Tuning a nanobody against ApaG

An isoleucine stands out at this site on Protein ApaG from Sinorhizobium fredii: it sits in a loop beside a glycine, offering both a greasy side chain and backbone groups for hydrogen bonding. The rest of the site is mostly beta strand.

The target sequence is: MYRALTRDIEVTVEPYYLEEQSDPDDSRYVWGYRIVISNHSEIAVRLMTRYWHITDENGQVDEVSGPGVIGEQPLLNPGDTYEYSSGCPLDTPSGVMFGHYSMEAEDGETFNVAIPAFSLDSPGLVRTLN

The starting binder, a 124-residue nanobody, is: QVQLVESGGGLVQPGGSLRLSCAASGFTFVIFAMNWVRQPPGKGLEWVSGIGGLDGKTTYADSVEGRFTIIRDNDKKMVYLQMTSLKTEDTAVYYCAREPYKSSSSSVLGLEVEGQGTQVTVSS

Here is the predicted structure of the unmutated complex.
């Protein structure tokens, strides 16, 4: 479980390896991740856009930007929680993701809410017996 | 290559029903959110509905909520839009779109539209 807090907006991420969607022999490694966004502040915020920075083992960087989540821009009133799941394919058995959501407060101010950096790890094959 | 192929459009009377289909290939379908967008005659594209991959979470534009149902079949790599209680205002070309992942030249409404679309005409 990975966590970040920005202006009392909490983002948690739980990554997990998707063995059925992966094929290491073809250099295909797939993860899912569950995200929970919780508004602990006293103001309503609307999630406007998302940004991801994705790095694989070889240093290859991919960036993803898009509007909202699943086609919508959810409004989070004080005390609200929003949950969704998505995934990430890599050509390597590990990598790192981080990013942010752009939020709009009820007064029109925009600010970024951090998505915590998290590791994408595949099940290791332990071959060394010493 | 990402490919999205829409079908199932046609001519229908107001109050009628249609089911649109989208066949997807060339990517790991189950992890991507999928969307329907539409282009009414002489107008820009508008978002209709979305469905999450792993969580199956559905979202709808206010104008279609209660009348349209988005469905996905991960085994067949298909997305459907079940439309009921159709109105003349629903007349449009309907496109299937994937949520963005990598930089792409085919971004519309911040979504990846790749197909030719399918025409829905609601007329007396």
């Amino acid at each position: 479980m990975y966590r970040a807090l920005t202006r009392d907006i909490e983002v948690t991420v739980e990554p997990y390896y998707l063995e059925e969607q992966s094929d290491p022999d073809d250099s295909r490694y797939v993860w899912g991740y569950r995200i929970v966004i919780s508004n602990h502040s006293e103001i309503a915020v609307r999630l406007m856009t998302r940004y991801w920075h994705i790095t694989d083992e070889n240093g290859q960087v991919d960036e993803v930007s898009g509007p909202g989540v699943i086609g919508e821009q959810p409004l989070l009133n004080p005390g609200d929680t929003y949950e969704y799941s998505s995934g990430c394919p890599l050509d390597t058995p590990s990598g790192v993701m981080f990013g942010h959501y752009s939020m709009e407060a009820e007064d029109g101010e925009t600010f970024n809410v951090a998505i915590p950096a998290f590791s994408l790890d595949s099940p290791g094959l332990v071959r060394t017996l010493n | 290559q990402v490919q999205l192929v829409e079908s199932g459009g046609g001519l229908v009377q107001p109050g009628g029903s249609l089911r649109l289909s989208c066949a997807a290939s060339g990517f790991t379908f189950v992890i991507f959110a999928m969307n329907w967008v539409r282009q009414p005659p002489g107008k820009g594209l508008e978002w209709v509905s979305g469905i999450g991959g792993l969580d199956g979470k559905t979202t709808y534009a206010d104008s279609v909520e209660g009348r349209f149902t988005i469905i996905r079949d991960n085994d067949k790599k298909m997305v459907y839009l079940q439309m009921t209680s159709l109105k003349t205002e629903d007349t449009a070309v309907y496109y299937c779109a994937r949520e963005p992942y990598k930089s792409s030249s085919s971004s519309v409404l911040g979504l990846e539209v790749e197909g030719q679309g399918t025409q829905v005409t609601v007329s007396s």

All structures and binding changes here are computed predictions, not observations. Numbering is sequential along each chain rather than by an antibody scheme. Every swap is on the binder, and each design is compared with its parent, the best design so far.

The first design is Thr28Tyr + Lys57Phe + Glu99Tyr + Tyr101Val. Thr28 rests on target Val30, Lys57 on target Ile70 and Tyr82, and Tyr101 on target Ile54, Val64 and Pro89, while Glu99 forms a salt bridge with target Arg50. Our model estimates that the combination greatly diminishes binding, so it is dropped. No reliable pose emerges. Losing the salt bridge and the Tyr101 ring may contribute, but no swap can be singled out.

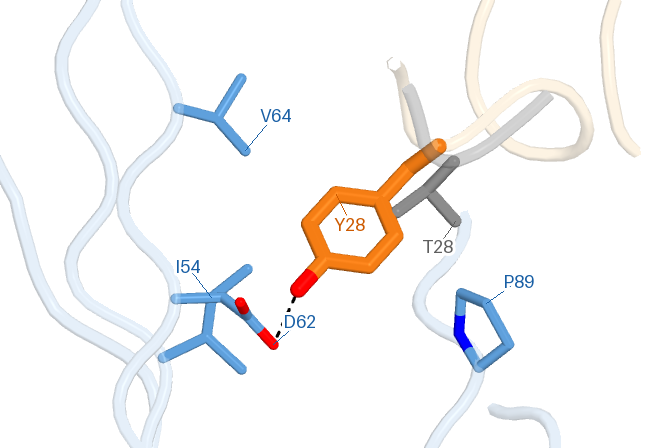
Thr28Tyr, with the old binder overlaid on the new pose, shows the old side chain in gray, the new in orange, and target Ile54, Asp62, Val64 and Pro89 in blue. These views use one predicted model apiece and draw its polar contacts as dashes; a bond that most other predictions lack is treated as absent in the text.

Next is Thr28Ile alone, in the first binding loop, where threonine meets target Val30. Note on Thr28Ile: predicted binding goes up slightly, and this becomes the parent. Isoleucine lies against target Arg28 instead, perhaps suiting the hydrocarbon stretch of that side chain.

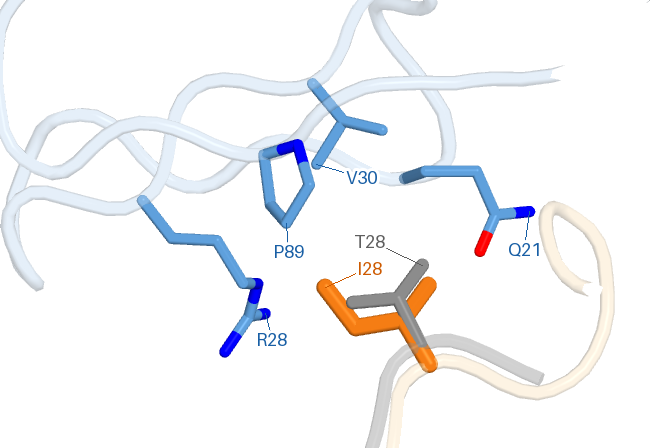
Thr28Ile is shown with target Gln21, Arg28, Val30 and Pro89.

Lys102His, in the third binding loop, replaces a lysine salt-bridged to target Asp62. In this variant, the modelled interaction is weakened, and the parent stays. Histidine hydrogen-bonds to Asp62, but the salt bridge goes, as does the one between binder Glu99 and target Arg50. New hydrogen bonds elsewhere apparently fail to compensate.

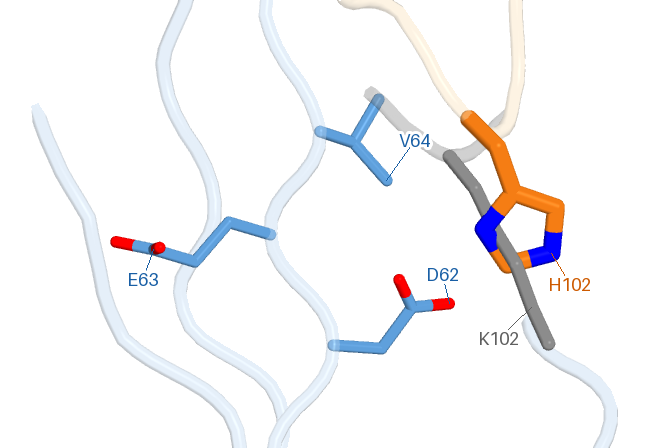
Lys102His is shown with target Asp62, Glu63 and Val64.

Glu112Asp shortens a side chain with no steady target contact. The Glu112Asp form is predicted to grip about as tightly as the parent, and is not kept. Aspartate makes no lasting contact either, and preserving the charge away from the interface probably changes little.

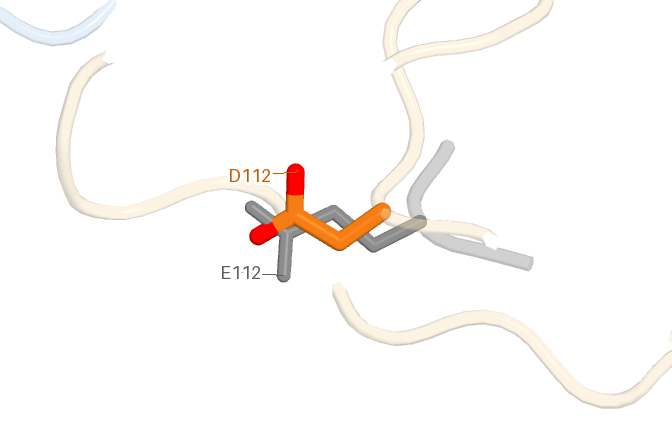
Glu112Asp is shown with no target residue near enough to draw.

Val30Ile + Phe32Tyr + Tyr101Asn + Lys102His alters the first and third loops. Binder Val30 touches target Gln21, Phe32 has no steady partner, Tyr101 covers target Val64 and Pro89, and Lys102 pairs with target Asp62. This set within the binding region favors predicted binding, and all four swaps carry forward. Ile30 keeps Gln21, Tyr32 grazes Pro89, Asn101 hydrogen-bonds to the backbone of target Gly87, and His102 sits loosely near Asp62. Binder Glu99 gains hydrogen bonds to the backbone of target Ile70 and Gly71. These backbone bonds may explain the gain, though no swap is isolated. Lys102His was unfavorable alone, so context seems to matter.

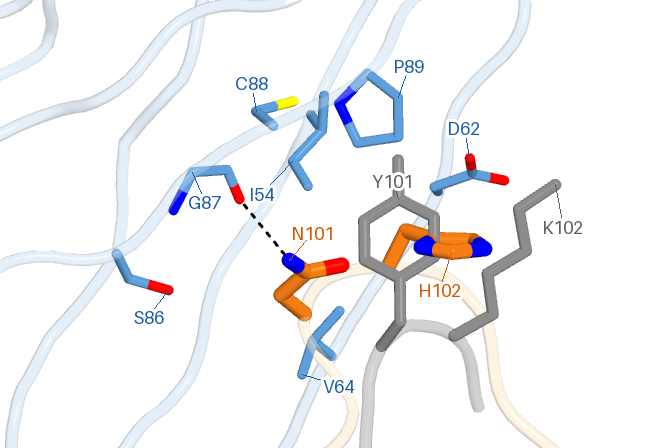
Tyr101Asn + Lys102His is shown with target residues including Asp62, Val64, Gly87 and Pro89.

Gly50Arg + Leu54Trp + Asp55Ser + Ser103His centers on the second loop. Gly50 grazes target Ile70, Leu54 rests on target Leu18 and Ser86, Asp55 hydrogen-bonds to the backbone of target Ser85, and Ser103 meets target Asp62. Our model estimates that these swaps sharply diminish binding, and the parent stands. The pose is uncertain, so crowding by arginine or tryptophan is only a guess.

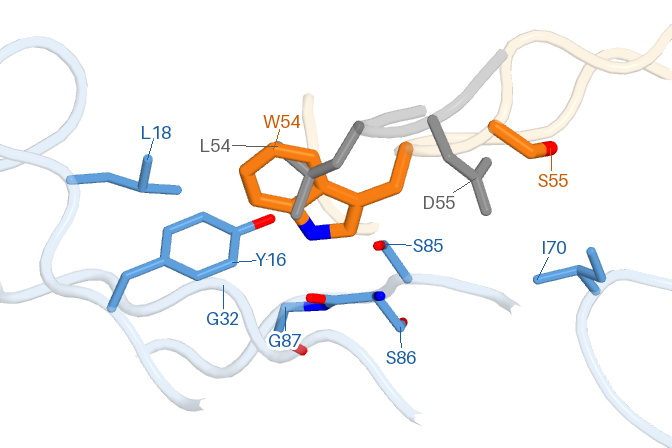
Leu54Trp + Asp55Ser is shown with target residues including Tyr16, Leu18, Ser85 and Ser86.

Ile28Thr puts threonine back where isoleucine now touches target Gln21 and Arg28. Note on Ile28Thr: computed binding goes down, so isoleucine stays. Threonine keeps Gln21 but trades Arg28 for target Val30, and binder Asn101 loses its bond to target Gly87. Isoleucine is thus preferred in two backgrounds, plausibly because it reaches Arg28.

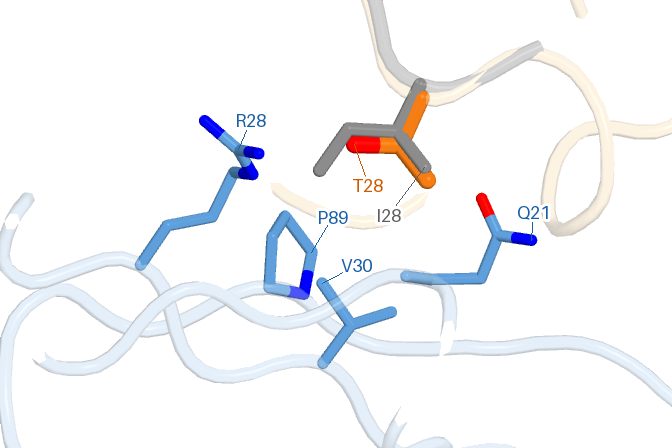
Ile28Thr is shown with target Gln21, Arg28, Val30 and Pro89.

His102Phe replaces a histidine that brushes target Ile54, Asp62, Glu63, Val64 and Pro89. In this variant, the predicted interaction is weakened, and histidine is retained. Phenylalanine settles on target Ser65, Gly66 and Pro67, while binder Ala33 and Thr59 lose their packing against target Ile70. The ring may find its new patch at that loop's expense.

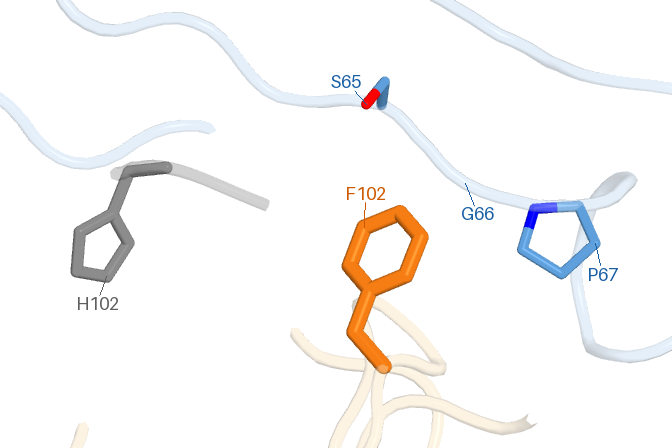
His102Phe is shown with target Ser65, Gly66 and Pro67, the old binder overlaid on the new pose.

Ser106Arg changes a third-loop serine with no lasting target contact. The Ser106Arg form is expected to grip less tightly, and is set aside. Arginine finds no steady partner either, yet binder Ala33 and Thr59 again lose packing against target Ile70. The effect looks indirect, and the contacts do not reveal its cause.

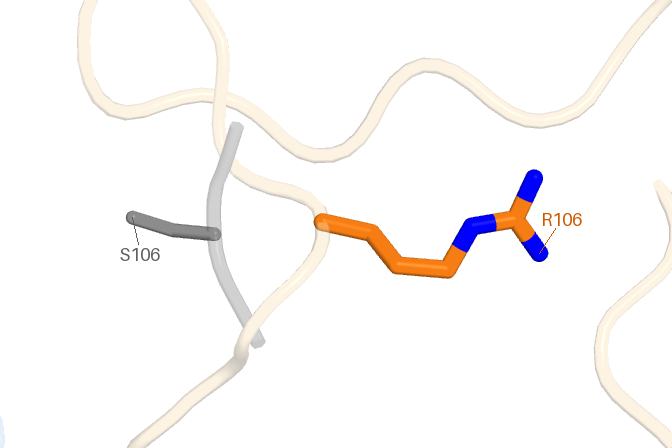
Ser106Arg is shown with the old binder overlaid on the new pose and no target residue near enough to draw.

In Gly50Ile + Gly52Met + Leu54Ser + Asp55Met, both glycines originally skim target Ile70, Leu54 contacts target Leu18 and Ser86, and Asp55 bonds to target Ser85. This set within the binding region strongly disfavors predicted binding and is discarded. The binder cannot be placed with confidence. The glycines may leave necessary room for Ile70, and serine would offer Leu18 little hydrophobic surface.

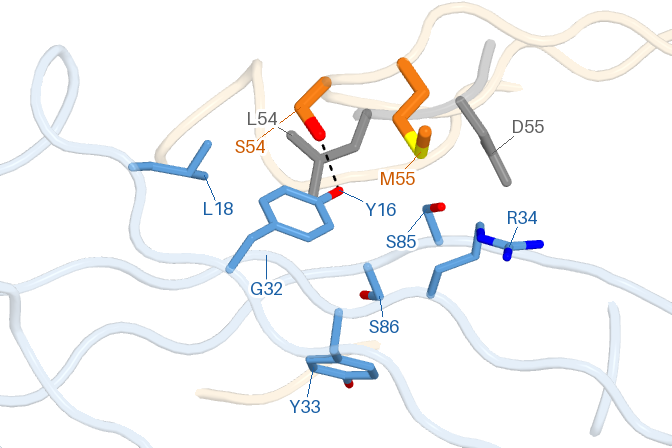
Leu54Ser + Asp55Met is shown with target residues including Tyr16, Leu18, Ser85 and Ser86.

Asp55Gly removes the side chain that hydrogen-bonds to the backbone of target Ser85. Our model estimates that Asp55Gly boosts binding, making this the new parent. Glycine has no steady contact, but neighboring Leu54 now leans on Ser85. Glycine's flexibility may let the loop settle, or the aspartate's bond may never have repaid the cost of stripping water from its charge.

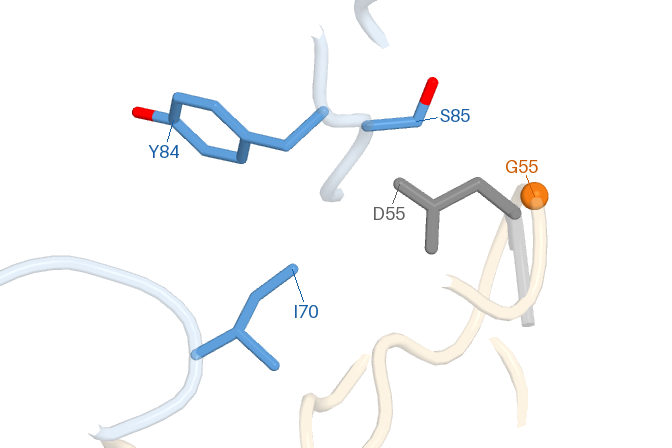
Asp55Gly is shown with target Ile70, Tyr84 and Ser85.

Next comes Ile30Val + Lys57Arg + His102Leu + Ser103Gly. Ile30 meets target Gln21, Lys57 lies along target Ile70 and Tyr82, and His102 and Ser103 hover near target Asp62 and Val64. Note on this combination: predicted binding goes far down, and the parent stays. Yet binder Val30 keeps Gln21, Arg57 adds a salt bridge to target Glu72, and Leu102 reaches hydrophobic target residues including Trp52 and Met97, while Gly103 makes only glancing contact. Elsewhere, binder Ile31 loses target Cys88, and binder Ala33 loses Ile70. The new contacts may come at the price of established packing.

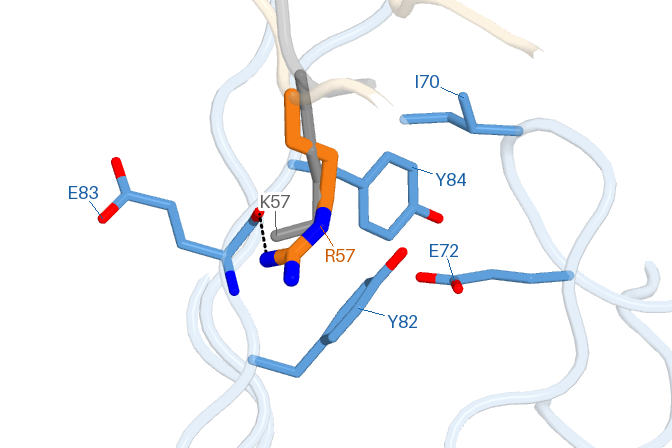
Lys57Arg is shown with target Ile70, Glu72, Tyr82, Glu83 and Tyr84.

Asn35Phe changes a residue just past the first loop that lightly touches target Ile70 and Gly71. In this variant, the modelled interaction is greatly weakened, so asparagine remains. Phenylalanine presses on Ile70, but binder Ala33, Ile31 and Leu54 lose target Ile70, Cys88 and Ser85, respectively. The ring probably acts as a wedge.

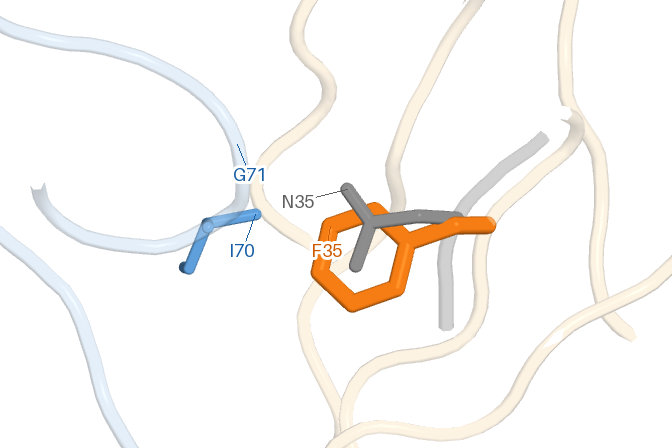
Asn35Phe is shown with target Ile70 and Gly71.

In Ile30Asp + Asn35Leu + Ile51Glu + Gly110Met, the original Ile30 rests on target Gln21, Asn35 and Ile51 graze target Ile70, and Gly110 skims target Pro67. This form is predicted to grip far less tightly and is not kept. Asp30 hydrogen-bonds to Gln21, Leu35 presses on Ile70, Glu51 still only grazes it, and Met110 has no steady partner. The Cys88 and Ser85 contacts lost with Asn35Phe disappear again, hinting at crowding by position 35. A charge at the normally buried position 51 could also hurt.

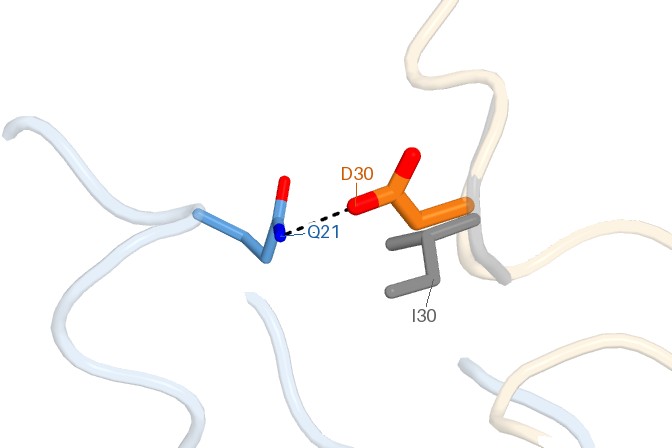
Ile30Asp is shown with target Gln21.

The best design overall carries Thr28Ile + Val30Ile + Phe32Tyr + Asp55Gly + Tyr101Asn + Lys102His. It is predicted to bind far better than the start, with a confidently modelled interface.

Its sequence is: QVQLVESGGGLVQPGGSLRLSCAASGFIFIIYAMNWVRQPPGKGLEWVSGIGGLGGKTTYADSVEGRFTIIRDNDKKMVYLQMTSLKTEDTAVYYCAREPNHSSSSSVLGLEVEGQGTQVTVSS

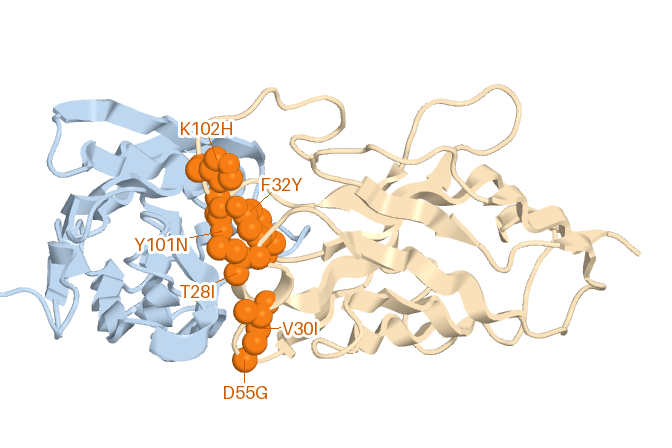
The whole final complex shows the target in pale blue, the binder in pale orange, and side chains that differ from the start as orange spheres.

The predictions favor a binder that surrounds target Ile70 without crowding it. Binder Ala33, Lys57 and Thr59 supply that packing, with Trp47 against target Gly71 and Glu72. Aliphatic side chains suit the other patches: Ile28 on target Arg28, Ile30 on target Gln21, Ile31 on target Val30 and Gly87 through Pro89, and Leu54 on target Leu18, Ser85 and Ser86, with glycine next door at 55. Polar side chains serve the target's backbone, Glu99 at Ile70 and Gly71 and Asn101 at Gly87, while the backbone of binder Pro100 bonds to target Arg50.

The predictions disfavor phenylalanine at binder positions 35 and 102 and arginine at 106. Bulk at 50 and 52 is also suspect, though tested only in combinations. Above all, they favor preserving the fit around target Ile70 and Cys88 over adding contacts that disturb it.